Student: The target is the tRNA-binding domain of Escherichia coli methionine--tRNA ligase. Its site, mostly strands and loops, mixes hydrophobic side chains with lysines and arginine. The binder is a nanobody, numbered sequentially along its chain.

The target sequence is: DFAKVDLRVALIENAEFVEGSDKLLRLTLDLGGEKRNVFSGIRSAYPDPQALIGRHTIMVANLAPRKMRFGISEGMVMAAGPGGKDIFLLSPDAGAKPGHQVK

The starting nanobody is: QLQLQESGPGLVKPSETLSLTCTVSGGSVSIALVYWGWIRQPPGKGLEWIGHIDSDEYEEYNPSLENRVTISVDTSKNQFSLKLSSVTAADTAVYYCARTPILDGRIDHRGQGTLVTVSS

Structure prediction before any mutation:
Amino acid sequence: DFAKVDLRVALIENAEFVEGSDKLLRLTLDLGGEKRNVFSGIRSAYPDPQALIGRHTIMVANLAPRKMRFGISEGMVMAAGPGGKDIFLLSPDAGAKPGHQVK
Amino acid sequence: QLQLQESGPGLVKPSETLSLTCTVSGGSVSIALVYWGWIRQPPGKGLEWIGHIDSDEYEEYNPSLENRVTISVDTSKNQFSLKLSSVTAADTAVYYCARTPILDGRIDHRGQGTLVTVSS
């Protein structure tokens, strides 16, 4: 079951608010030569999206693209916590590179 | 143990809005990679998918209902809800809330169901 989820290290190259949404951030993620646009419901825990730029995180890379009213979302970032303001993005140790698989 | 429990009025008048809440216990409504959804079964008929929502606010609805239906999440109460507007007798059904892993596509947890009757 774990092998069915393609988890990859991604670099957050850009993070910004989504106009018209109080819940979403728009993330531009680099997977090592491939970029993804992802809408993520983490705004309540990350009200300063600029602070996310440059971080490495973990994303699900094998979701079918999903059309939302703000555009196409091409993945999902992984987080821990119960929700609300207690959402914590997963990050790898230093040295991990965009595109590395989680195993 | 993850449990889902429907609540809401069992009787709704025609033209009004049907409103149901699903309370999630033993787990978080904010979990990634699952859909939180609603299905219904009219008397003597098969199950009909209504729609679902996930932790990133991605929403998908049955095209036959999409103009009348809204699903939303209340993370502070660990609940998600269904609103179905302008109901008629055809909306009488047993309503179930459900969780579906996104990558599997099959419901893995479902509530016991609640009958909603649309009647004068």

How do they meet?

Tutor: All the structures and binding outcomes here are computed, not measured. The binder's L33 in CDR1 and L103 in CDR3 rest on hydrophobic surface around the target's L63. In CDR2, D54 and D56 form salt bridges with the target's R66, E57 pairs with its K23, and Y58 lies against its R66 and M68.

Student: In the first round, is predicted binding enhanced by the binder substitution S30L?

Tutor: Yes, enhanced, and S30L is kept. Both serine and leucine at this CDR1 position only graze the target's P82 and G83, so the contacts don't explain the gain.

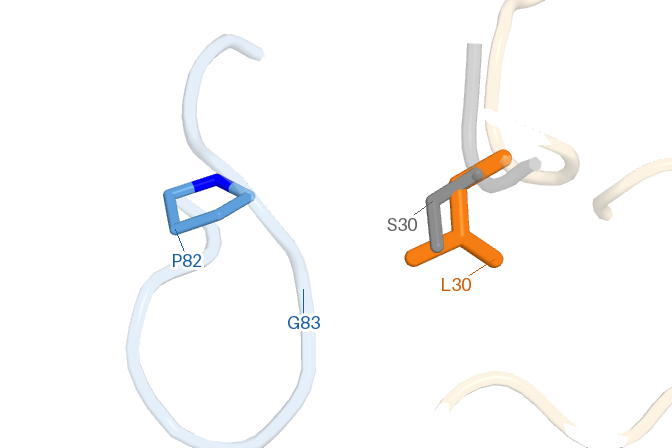
S30L beside the target's P82 and G83, with the old side chain gray, the new one orange and target residues blue. The close-ups each come from a single predicted structure, whose polar contacts are dashed; the description keeps to bonds found in a majority of the models.

Student: Which direction does the modelled affinity move with I102M+L103F+D104S+R106K in CDR3?

Tutor: It stays about level, so these are set aside. M102 settles against the target's L63 and M76, which isoleucine only brushed. F103 keeps leucine's contacts with the target's V5 and L63 and adds V60 and N62. Positions 104 and 106 make no steady contact before or after. More contact alone doesn't ensure a better prediction.

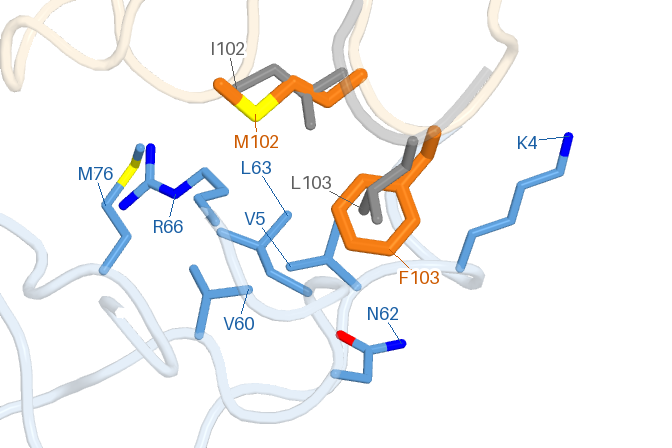
L103F and I102M near the target's V5, V60, N62, L63 and M76.

Student: Does Y35W+D54Y+Y58L+L103S hurt predicted binding?

Tutor: Yes, it hurts, and it is dropped. W35 in CDR1 gains contact with the target's R66 and M76, but Y54 gives up the R66 salt bridge, and L58 only skims the surface. S103 leaves the target's V5 and L63 for K4, and the whole binder shifts. Losing both charge pairing and hydrophobic cover is a plausible cause, though no single substitution can be blamed.

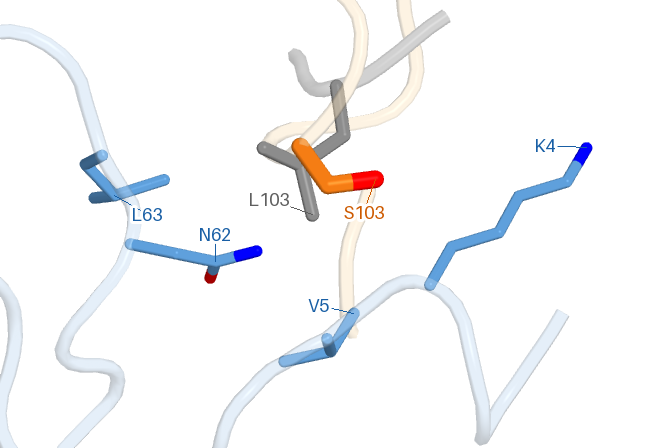
L103S with the target's K4, V5, N62 and L63.

Student: Weaker or stronger in the model: the binder with S28F?

Tutor: Neither, so the best design so far still carries only S30L. Neither side chain at this CDR1 position holds a steady contact, although the binder's A32 now meets the target's M78.

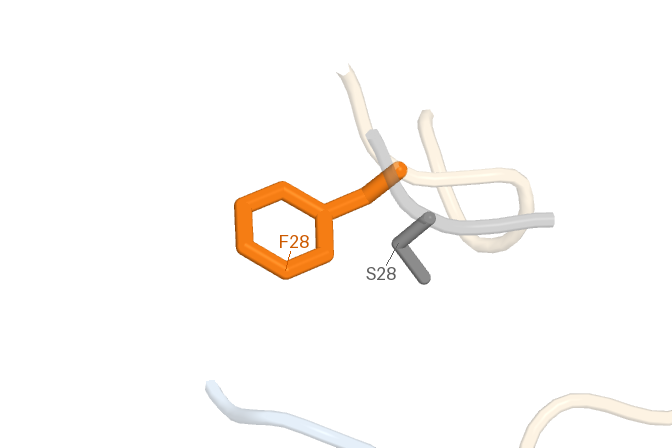
S28F, with no target residue close enough to be drawn.

Student: Could I31L+Y58G cost the binder some of its predicted grip?

Tutor: Yes, the grip loosens, and the pair is discarded. Position 31 in CDR1 has no lasting contact either way. Y58 lies along the target's R66, K67 and M68, and glycine has no side chain to replace its ring. That probably outweighs the new contacts that the binder's E57 and E59 make with the target's R69.

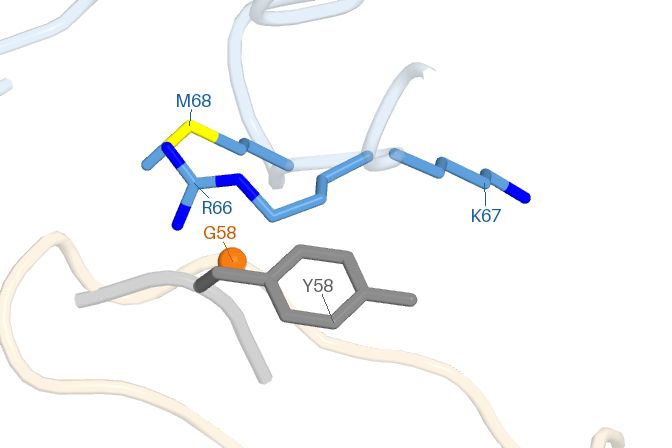
Y58G beside the target's R66, K67 and M68.

Student: Is computed binding enhanced by S28F+I102M?

Tutor: No, diminished, so neither is kept. F28 now reaches the target's P82, and M102 presses against its L63 and M76. Elsewhere, however, the binder's E57 loses its salt bridge to the target's K23, and L33 leaves the target's V5. Since S28F alone is neutral, I102M or the combination seems responsible here.

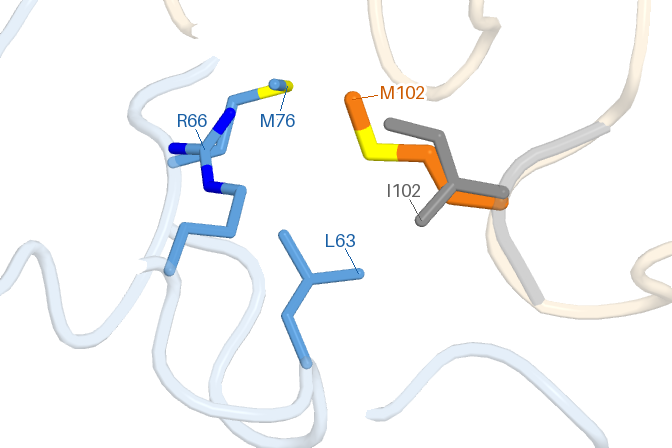
I102M with the target's L63, R66 and M76.

Student: Which way does the predicted affinity move with Y58G alone?

Tutor: Downward, so tyrosine stays. Its packing against the target's R66, K67 and M68 shrinks to a faint touch on M68. This round isolates the substitution, and suggests that the broad ring suits the methionine and the long carbon stems of those basic residues.

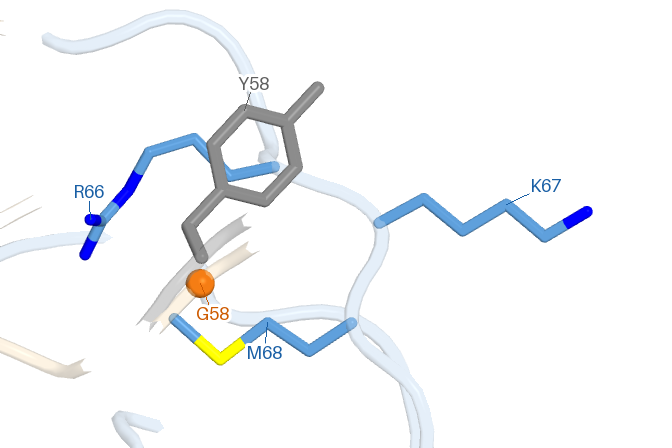
Y58G with the target's R66, K67 and M68.

Student: Does L30H+S55L+I102M+L103F hurt binding in the model?

Tutor: No, it helps, and all four enter the best design so far. H30 rests against the target's G83 and I87, where leucine made little contact. L55 in CDR2 and M102 both close on the target's M76, and F103 spreads over its V5, V60, N62 and L63. Better cover of hydrophobic surface is a reasonable reading. The two CDR3 substitutions appear earlier without a gain, which hints at positions 30 and 55, but nothing isolates them.

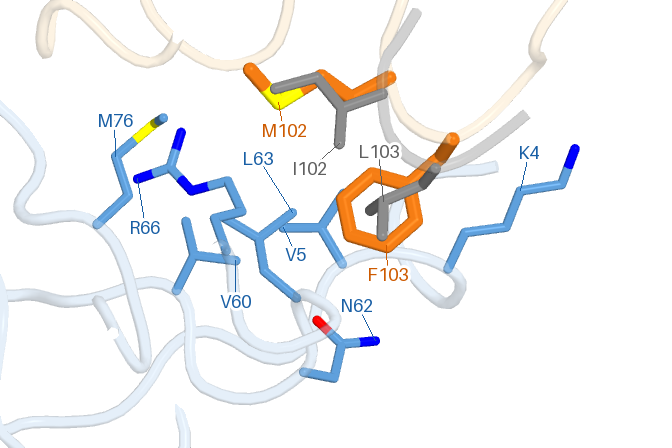
L103F and I102M among the target's V5, V60, N62, L63 and M76.

Student: Is the binder with S28F+P101R expected to be weaker or stronger?

Tutor: Stronger, and both are carried forward. Position 28 trades a hydrogen bond to the backbone of the target's P82 for packing against that proline, a common partner for aromatic rings. Position 101 in CDR3 has no steady contact as either residue, so its part is unclear.

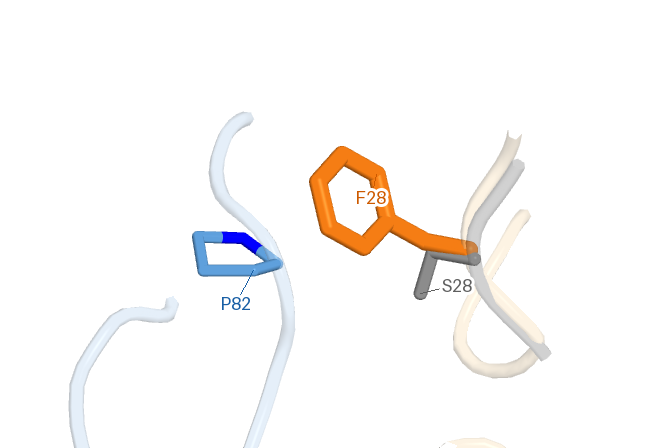
S28F beside the target's P82.

Student: Could D56E cost some of the modelled grip?

Tutor: Yes, it loosens greatly, and aspartate stays. Glutamate keeps the hydrogen bond to the target's G41 backbone and the salt bridge with R66, so its own contacts hardly explain the drop. The binder's L33 does lose the target's V60 and M76. Perhaps the extra carbon displaces the surrounding interface.

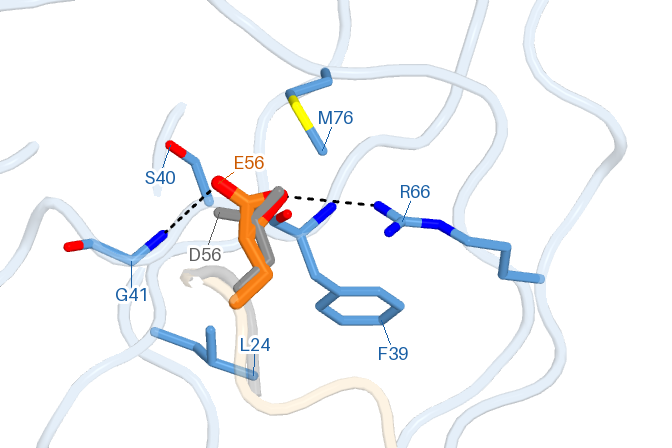
D56E with the target's F39, S40, G41, R66 and M76.

Student: Is predicted binding enhanced by D56Q?

Tutor: No, it is greatly diminished, and D56 remains. Neutral glutamine replaces the salt bridge to the target's R66 with a hydrogen bond, and bonds to the backbone of F39 and G75 instead of G41. Both replacements are longer than aspartate, and keeping the charge doesn't rescue glutamate, so length seems to matter here.

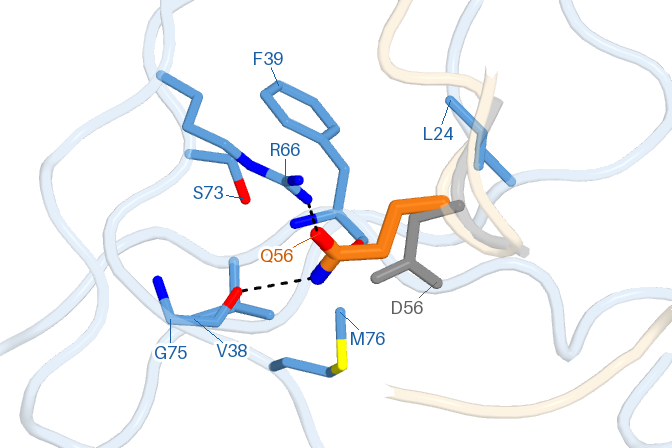
D56Q with the target's F39, R66, G75 and M76.

Student: Where does the computed affinity go with F28S+Y58G+R101N+F103M?

Tutor: Downward, and the set is dropped. S28 lets go of the target's P82, and G58 retains only a trace of contact with its M68. M103 meets the same target residues as phenylalanine, while position 101 still has no steady partner. The earlier Y58G round makes that substitution a likely contributor, but the others may share the cost.

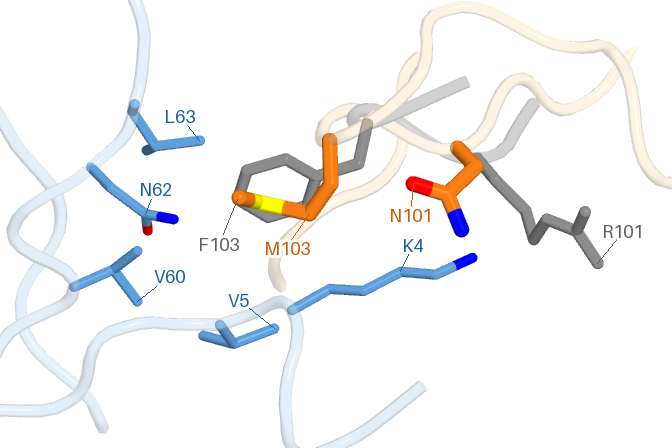
F103M and R101N with the target's K4, V5, V60, N62 and L63.

Student: Does F28S by itself hurt predicted binding?

Tutor: Yes, it hurts, so F28 stays. Serine regains its hydrogen bond to the backbone of the target's P82, but the ring's packing appears to be worth more. That depends on context, since S28F brings no gain when added to S30L alone.

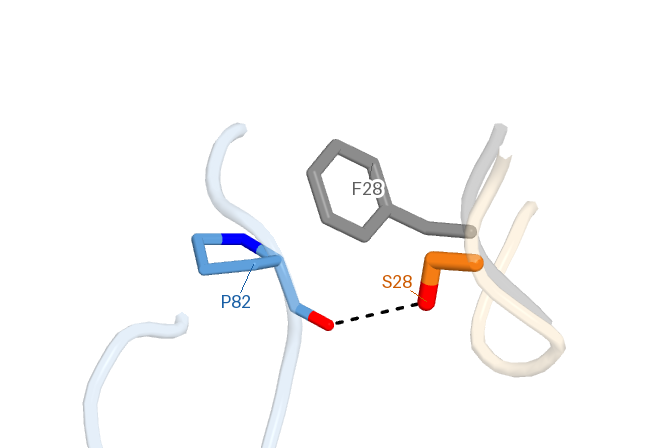
F28S next to the target's P82.

Student: Weaker or stronger, by prediction: the binder with E57Y?

Tutor: Stronger, and it is kept. Glutamate touches the target's K23 and L24 and forms a salt bridge with K23, whereas tyrosine lies against K23 and G41. An aromatic ring beside the lysine apparently serves better than the charge pair.

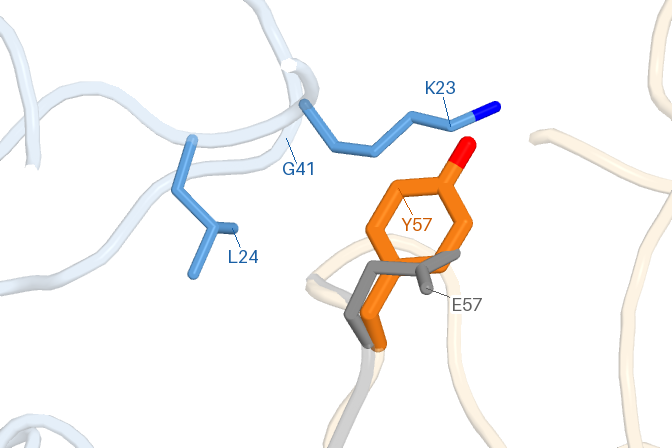
E57Y with the target's K23, L24 and G41.

Student: Which design is best overall?

Tutor: The one carrying S28F+S30H+S55L+E57Y+P101R+I102M+L103F relative to the start. It is predicted to bind far better, with a confidently modelled interface.

Its sequence is: QLQLQESGPGLVKPSETLSLTCTVSGGFVHIALVYWGWIRQPPGKGLEWIGHIDLDYYEEYNPSLENRVTISVDTSKNQFSLKLSSVTAADTAVYYCARTRMFDGRIDHRGQGTLVTVSS

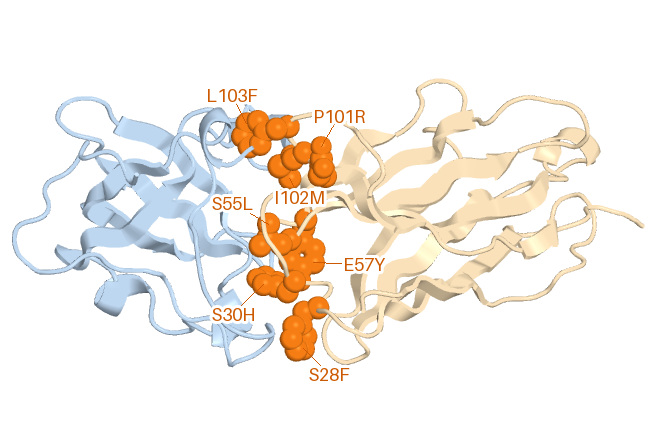
The final complex, with the target pale blue, the binder pale orange and side chains that differ from the start as orange spheres.

Student: So what does this target want from a binder?

Tutor: The predictions favor short acidic side chains at binder positions 54 and 56, facing the target's R66, with D56 also bonding to the G41 backbone. Beside them, they favor tyrosines: Y57 against the target's K23, and Y58 along its R66, K67 and M68. In the later designs, they also favor F28 against the target's P82.

Other choices are supported only in groups: H30 on the target's G83 and I87, L55 and M102 on its M76, F103 on its V5, N62 and L63, and R101, which pairs with its D1 in the final model. The binder's unchanged A32 and L33 add hydrophobic contact.

The predictions argue against stripping the ring from position 58, against losing the acid at 54 together with bulk at 58 and 103, and above all against lengthening D56, even with its charge preserved.